Side-chain edits in a nanobody against a CheW-like domain-containing protein

Target, a CheW-like domain-containing protein from Pseudomonadota: MNDANRAAIAMQALILDLGGEIFAIDAAQVREILDEVPITQVPNARPFVDGLINVRGRVVPLADLRVAFGMTRTATDEDSRIVVIEIELGGESSIVAIYADRVYDVTDIETASIEEAPKVGMRWRSEYVRGISRRGESFVIIPNLERIFVEEGDLEPVPQKAEA

Starting nanobody, numbered sequentially along its chain: EVQLVESGGRLVRTGGSLRLSCAASGRISSIRSVGWFRQAPGKEREVVAAISWRLDLTWHADFVKGRFTISRDNAKNTVYLQMNSLKPEDTAVYYCAASLRYSRDEEAFGYWGQGTQVTVSS

Structure prediction before any mutation:
Amino acid sequence: MNDANRAAIAMQALILDLGGEIFAIDAAQVREILDEVPITQVPNARPFVDGLINVRGRVVPLADLRVAFGMTRTATDEDSRIVVIEIELGGESSIVAIYADRVYDVTDIETASIEEAPKVGMRWRSEYVRGISRRGESFVIIPNLERIFVEEGDLEPVPQKAEA
Amino acid sequence: EVQLVESGGRLVRTGGSLRLSCAASGRISSIRSVGWFRQAPGKEREVVAAISWRLDLTWHADFVKGRFTISRDNAKNTVYLQMNSLKPEDTAVYYCAASLRYSRDEEAFGYWGQGTQVTVSS
């Protein structure tokens, strides 16, 4: 079957809008896509983390990549989605969620078409971008999710005045 | 208000092929995903594959990758499971199920068909 071999030469990607830019998430990482869920605020949470959500009994942190990319946060609307993903943090698999302004579709991105992010001319930290692929007249940005979660969690000074 | 009807299950030989169908009716505009599940005697039900109703997003469990392919025909409101290179351990009742969200987790699926028996003989 050529369908299994297609995965070896292309990444099946979920295409989403975040801050007016087009991003691609490896569809293999996507566990669930939610419309709206209640968010439980966490006192003293880092700005990257909006809070906690309940995914059928599992407590999942909801992160906002707009913070990592220095983007303006706009209010959610009916097109907003929460994408539940599986990601490796510190060598262990973790279930987390990310915000999306919209989810467009799923498409194949040829592995050979994925280029390194340029170091010059980018409005974002280049280490947060795994690669870029051309899609018509625009670019699709493939974020380095593992790097973003590590950096926003490990290297950010967090006021810890309210310890138990 | 969503009804699912599976068909296509039967006896086949090891190495054979079979295509299951899942016809959806009712309020299908609310469906976001369909999954195929199976339950062998004495085992817990397990997810085989899932497909988004609105996106071209598919997923297959590792134990069927390369052998089974989920697909859909939205004009017919039907989801298929093409099963190739069948093995005796694929013997099970196969269910299709629908969810109001895309998910690979059984608990997210609220609408279930009656099941169709697939038996793979030596």
């Amino acid at each position: 079957m050529n369908d299994a071999n297609r995965a070896a030469i292309a990444m099946q990607a979920l295409i989403l809008d975040l801050g007016g830019e087009i991003f691609a998430i490896d569809a293999a990482q996507v566990r669930e896509i939610l419309d709206e869920v209640p968010i439980t605020q966490v006192p003293n949470a880092r700005p990257f983390v909006d809070g906690l959500i309940n995914v059928r009994g599992r407590v999942v942190p909801l992160a906002d990549l707009r913070v990592a990319f220095g983007m303006t946060r706009t209010a959610t609307d009916e097109d907003s989605r929460i994408v539940v993903i599986e990601i490796e943090l510190g060598g262990e698999s973790s279930i987390v969620a990310i915000y999306a302004d919209r989810v467009y579709d799923v498409t194949d991105i040829e592995t050979a078409s994925i280029e390194e992010a340029p170091k010059v001319g980018m409005r974002w930290r280049s280490e947060y971008v795994r690669g870029i692929s051309r899609r018509g007249e625009s670019f699709v940005i493939i974020p380095n999710l593992e790097r973003i979660f590590v950096e926003e969690g490990d290297l950010e000074p967090v006021p810890q005045k309210a310890e138990a | 208000e969503v009804q699912l009807v599976e068909s296509g299950g039967r006896l086949v030989r090891t190495g054979g092929s079979l295509r299951l169908s899942c016809a959806a009716s009712g309020r299908i505009s609310s469906i976001r995903s369909v999954g195929w599940f199976r339950q062998a005697p004495g085992k817990e039900r397990e997810v085989v594959a899932a497909i988004s109703w609105r996106l071209d997003l598919t997923w297959h469990a590792d134990f069927v990758k390369g052998r089974f392919t989920i697909s859909r025909d939205n004009a017919k409101n039907t989801v298929y499971l093409q099963m190739n290179s069948l093995k005796p351990e694929d013997t099970a009742v196969y269910y299709c199920a629908a969810s109001l969200r895309y998910s690979r987790d059984e608990e997210a699926f609220g609408y279930w068909g009656q099941g169709t028996q697939v038996t793979v003989s030596s």

All structures and binding effects described here were predicted by computation rather than measured.

1. The variant D56I+E107R changed two acidic binder residues. D56, in CDR2, had made a backbone hydrogen bond to target Q12, and E107, in CDR3, had only grazed target R56. With both edits built in, the target was predicted to find the nanobody a looser partner, so the starting design remained the parent. No reliable bound arrangement emerged, and the loss could not be assigned to either edit.

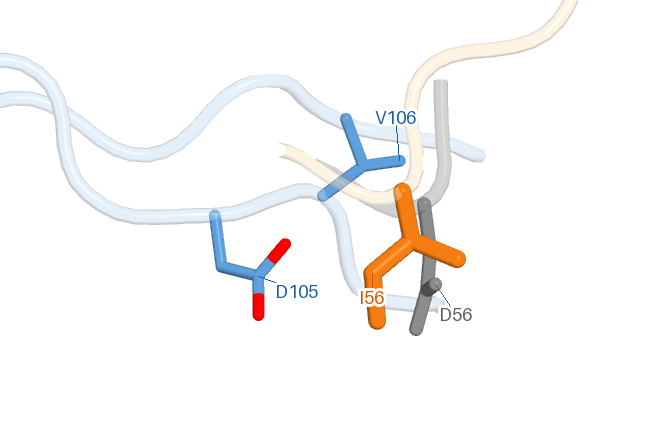
Binder edit D56I near target D105 and V106, with the old side chain gray, the new one orange and target residues blue. Only one of the repeated predictions is pictured each time, with dashes for its possible hydrogen bonds; a bond that most other predictions lack is treated as absent in the text.

2. D56S alone replaced the binder aspartate that had bonded to target Q12. Compared with the parent, it was predicted to enhance affinity, and it became the new parent. S56 made backbone and side-chain hydrogen bonds to target D105, while binder Y102 gained packing against target E32. Serine probably helped by putting a small, neutral hydrogen-bond donor in place of a negative charge near the target's carboxylate.

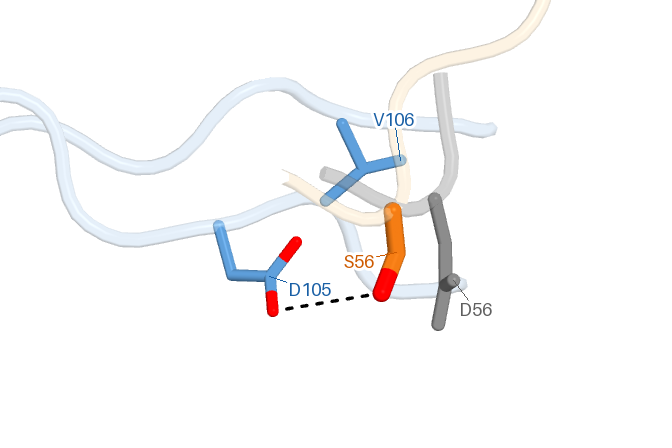
Binder edit D56S near target D105 and V106.

3. L55V+S103F altered both CDR2 and CDR3. Binder L55 had brushed target L14, I33, V103, Y104 and D105, while S103 had hydrogen-bonded to target E32 and rested against it. The computed verdict was strongly detrimental, and the parent stayed. The variant could not be placed on the target with confidence. Phenylalanine lacks serine's hydroxyl and may have been too large for the space, although L55V could also have contributed.

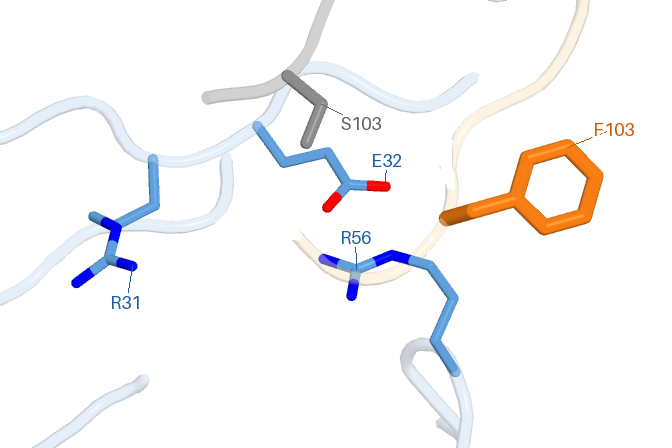
Binder edit S103F laid onto the parent's pose, with target R31, E32 and R56.

4. R101K exchanged one positive CDR3 side chain for another where the arginine had lain against target E32 and L34. Versus the parent, it was predicted to bind about equally well and was not kept. K101 retained that packing and formed a salt bridge with target E32, but also sat near the positive target R56. Attraction and repulsion may have roughly cancelled.

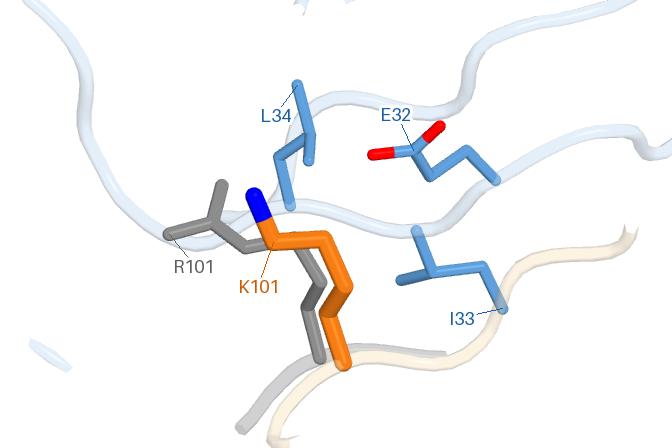
Binder edit R101K beside target E32, I33 and L34.

5. S103Y+E107Q replaced the binder serine bonded to target E32 and the glutamate at the edge of target R56. Predicted affinity was flagged as sharply down, leaving the parent in place. No dependable complex was obtained. Both variants with an aromatic ring at binder position 103 thus fared badly, suggesting a need for a small residue there, though neither tested that edit alone.

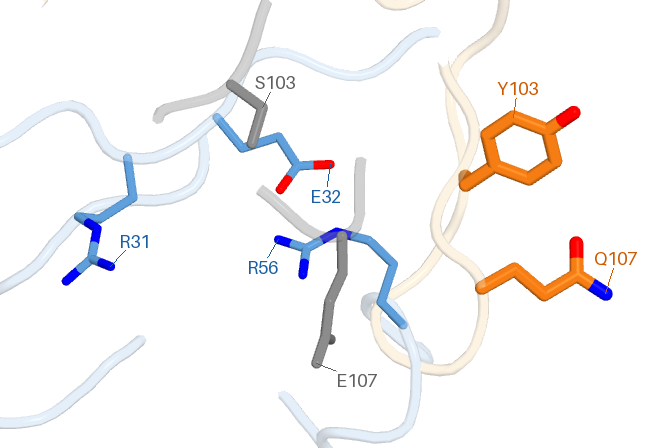
Binder edits S103Y+E107Q laid onto the parent's pose, with target R31, E32 and R56.

6. D105E+E106I changed neighbors in CDR3. Binder D105 had formed salt bridges with target R31 and R56 while lying near the like-charged target E32, and binder E106 had no consistent partner. When the pair was modeled, the complex was essentially unaffected, and the parent was retained. E105 bridged only to target R31, and I106 made no lasting contact. Losing one salt bridge may have been offset by less repulsion from target E32.

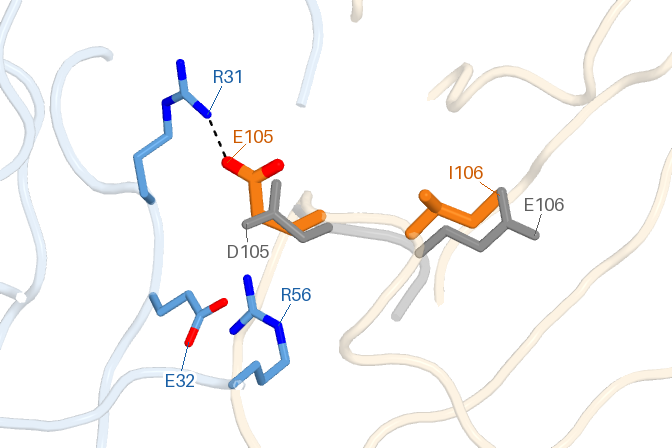
Binder edits D105E+E106I with target R31, E32 and R56.

7. Y102I removed a CDR3 ring that had packed against target V30, E32 and I33, at a residue whose backbone hydrogen-bonded to that of I33. With this edit, the target was expected to hold the binder more loosely, and the parent stayed. I102 kept the backbone bond but packed only against target I33. The shorter, branched side chain apparently covered too little of the surface that tyrosine had spanned.

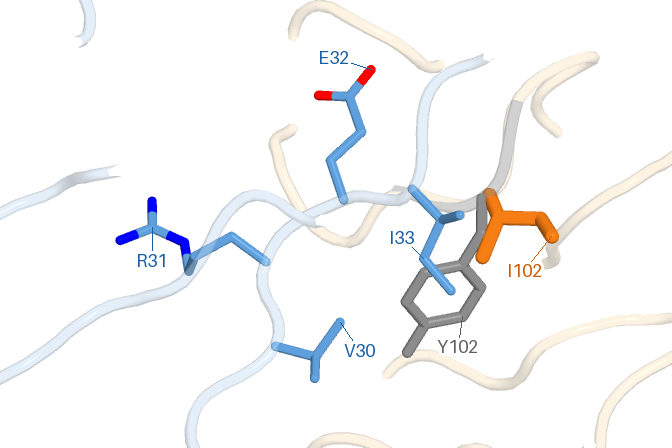
Binder edit Y102I beside target V30, R31, E32 and I33.

8. S56T+L57I edited CDR2, where S56 had hydrogen-bonded to target D105 and L57 had leaned on target V106. Compared with the parent, the pair was predicted to reduce affinity greatly and was dropped. The model gave no trustworthy placement. Both new residues branch at the beta carbon, which may have crowded the loop against this target strand, but their separate effects were unknown.

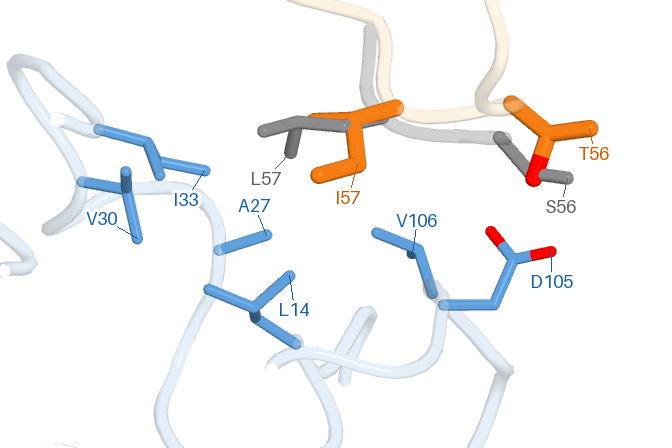
Binder edits S56T+L57I laid onto the parent's pose, with target L14, A27, V30, I33, D105 and V106.

9. R54N removed a CDR2 charge that had no persistent target contact in the parent. The prediction judged it inconsequential, and it was not carried forward. N54 likewise found no partner, consistent with a position that contributed little to the interface.

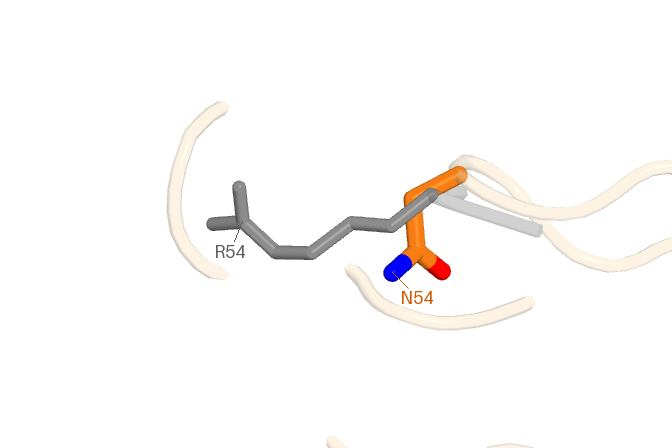
Binder edit R54N, with no target residue close enough to be drawn.

10. R101H placed histidine where the binder's arginine had packed against target E32 and L34. Versus the parent, it was predicted to bind far better, and it became the parent, carrying D56S with it. H101 hydrogen-bonded to target E32 and stayed against L34, while binder R104 gained a salt bridge with target E86. A compact, largely neutral ring plausibly satisfied target E32 without bringing positive charge toward target R56, as lysine had done.

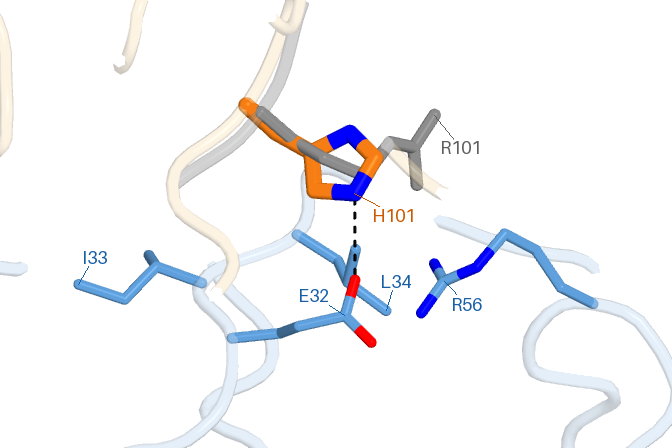
Binder edit R101H with target E32, I33, L34 and R56.

11. S33A+L100G trimmed one residue in CDR1 and one in CDR3, neither of which had steadily touched the target. Predicted affinity went up, and both edits joined the parent. A33 and G100 made no regular target contact either, and a salt bridge from binder R32 to target D35 disappeared. The contacts therefore did not explain the gain. An indirect effect on loop shape was possible, but neither edit could be credited alone.

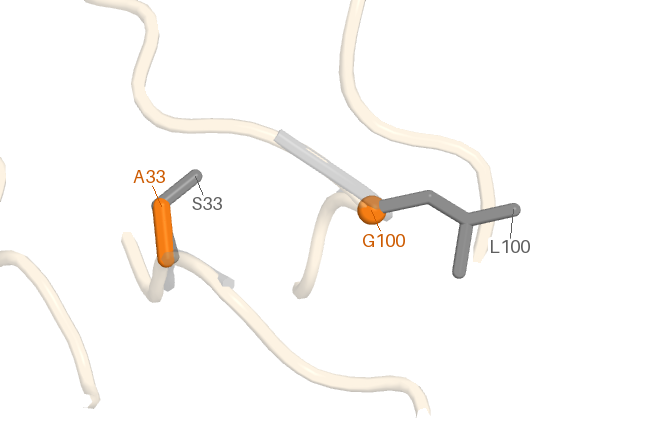
Binder edits S33A+L100G, with no target residue near enough to be shown.

12. Y102W enlarged the binder ring that by then lay across target V30, R31, E32 and I33. When it was modeled, the complex was destabilized, so tyrosine stayed. W102 preserved the backbone bond to target I33 and the packing against E32 and I33, but lost V30 and R31. The larger ring probably matched the shape of this patch less well.

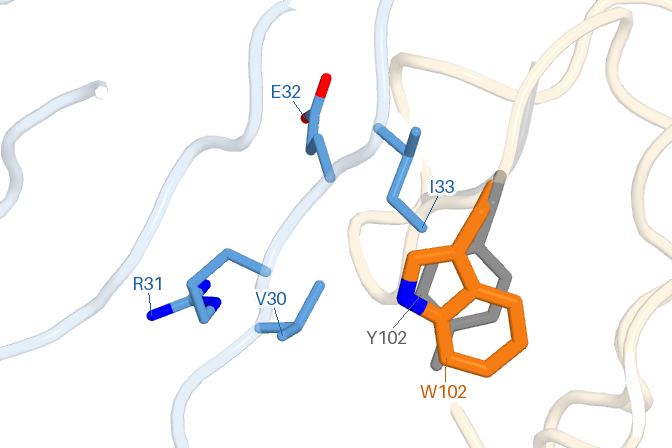
Binder edit Y102W beside target V30, R31, E32 and I33.

13. H101E+Y102F changed the binder histidine that had bonded to target E32 and packed against E32 and L34, together with the tyrosine spanning target V30 to I33. The target was predicted to find this variant a much looser partner, and the parent stood. E101 still touched target L34 and gained a salt bridge with R56, but put negative charge beside E32. F102 kept the tyrosine's contacts except target R31, and binder R32 regained its bridge to target D35. Repulsion in place of a hydrogen bond at target E32 was a likely cost that the added salt bridges did not repay, although the missing tyrosine hydroxyl may also have mattered.

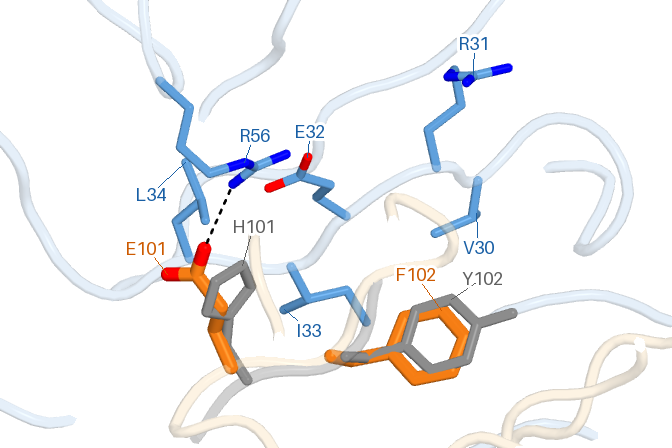
Binder edits H101E+Y102F with target V30, R31, E32, I33, L34 and R56.

14. Y102R put a flexible, charged side chain in place of the binder ring covering target V30 to I33. Relative to the parent, it was predicted to reduce affinity severely and was set aside. The bound position was too uncertain for contacts to be read. Arginine presumably could not reproduce the ring's packing and may have been repelled by target R31.

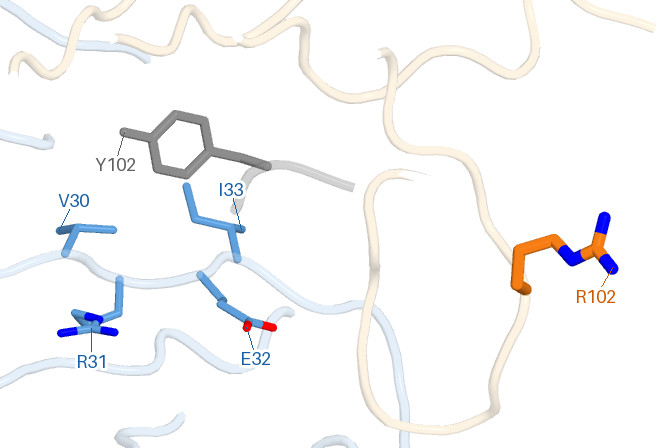
Binder edit Y102R laid onto the parent's pose, with target V30, R31, E32 and I33.

15. E107W replaced the CDR3 glutamate that had only skimmed target R56. The modeled verdict was detrimental, and the parent was unchanged. W107 did pack against target R56, so added contact was not enough. The glutamate may have supplied a longer-range attraction to that arginine which tryptophan lacked, an idea compatible with the two double variants that also removed it.

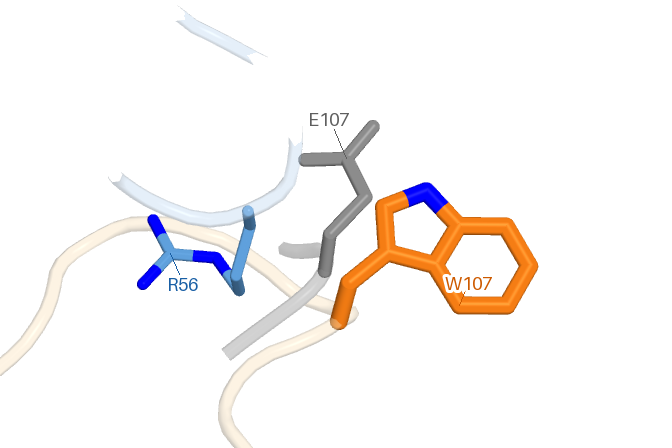
Binder edit E107W beside target R56.

16. L55H changed the CDR2 leucine lying lightly against target L14, I33, V103, Y104 and D105. Versus the parent, it was expected to bind worse and was not adopted. H55 packed against target I33 and V103 and made a backbone-to-backbone hydrogen bond with V106, but binder S56 lost its backbone bond to target D105. That loss, or the cost of placing a polar ring in a mostly nonpolar patch, may have outweighed the gains.

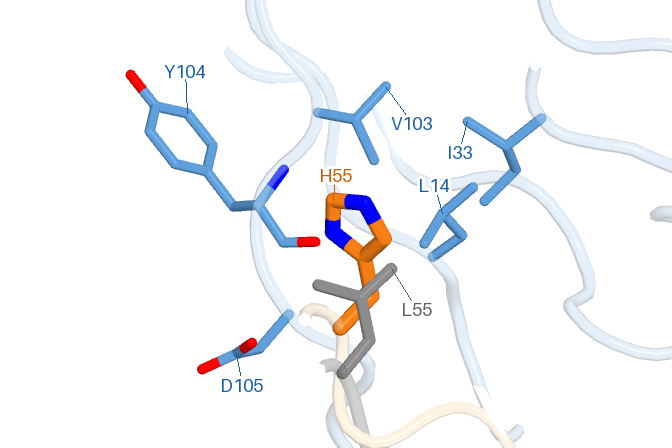
Binder edit L55H among target L14, I33, V103, Y104 and D105.

17. S56N lengthened the binder residue that held a backbone hydrogen bond to target D105. Predicted affinity was roughly flat, so serine remained. N56 kept the same bond. Because asparagine resembles the original aspartate in size but is neutral, this supported the inference that charge had been the aspartate's drawback.

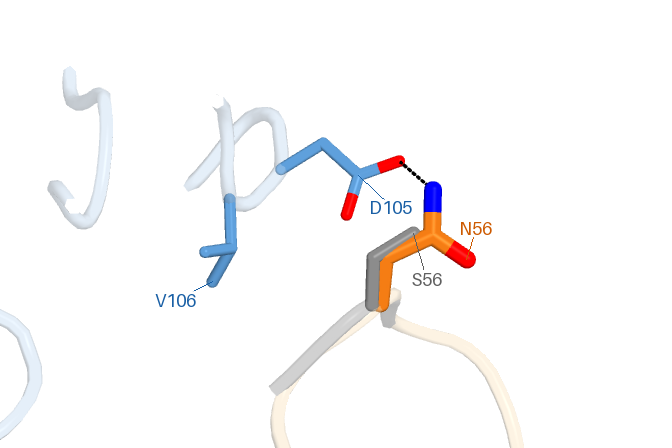
Binder edit S56N near target D105 and V106.

The best design of the series carried S33A+D56S+L100G+R101H. It had a confidently modeled interface and was predicted to bind far better than the start.

Its sequence: EVQLVESGGRLVRTGGSLRLSCAASGRISSIRAVGWFRQAPGKEREVVAAISWRLSLTWHADFVKGRFTISRDNAKNTVYLQMNSLKPEDTAVYYCAASGHYSRDEEAFGYWGQGTQVTVSS

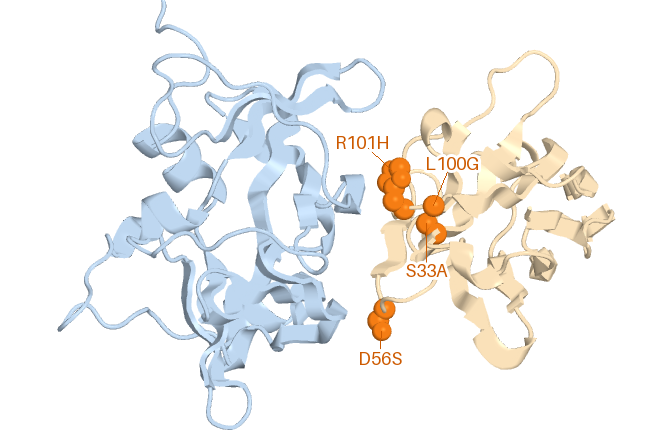
The whole final complex, with the target pale blue, the binder pale orange and the side chains that differ from the start as orange spheres.

The predictions favored a binder whose CDR3 followed the target from A27 to L34, including the strand from R31 to L34. Histidine served best at binder position 101, bonding to target E32 and packing against L34. At 102, tyrosine outperformed isoleucine, tryptophan and arginine, combining broad packing with a backbone bond to target I33. The small, polar binder S103 gave target E32 another hydrogen bond. Binder R104, which was never varied, bonded to the backbone of target A27, A28, V30 and R31, and either acidic residue at binder 105 paired with a target arginine.

In CDR2, the predictions favored neutral, polar serine or asparagine at 56, facing target D105, with leucine retained at 55 and at 57, which rested on target V106. They also favored keeping binder E107 and taking A33 and G100 as a pair. They argued against aspartate at binder 56, histidine at 55 and tryptophan at 107. On the less certain evidence of paired edits, they also disfavored an acid at 101, aromatic bulk at 103 and beta-branched residues at 56 and 57.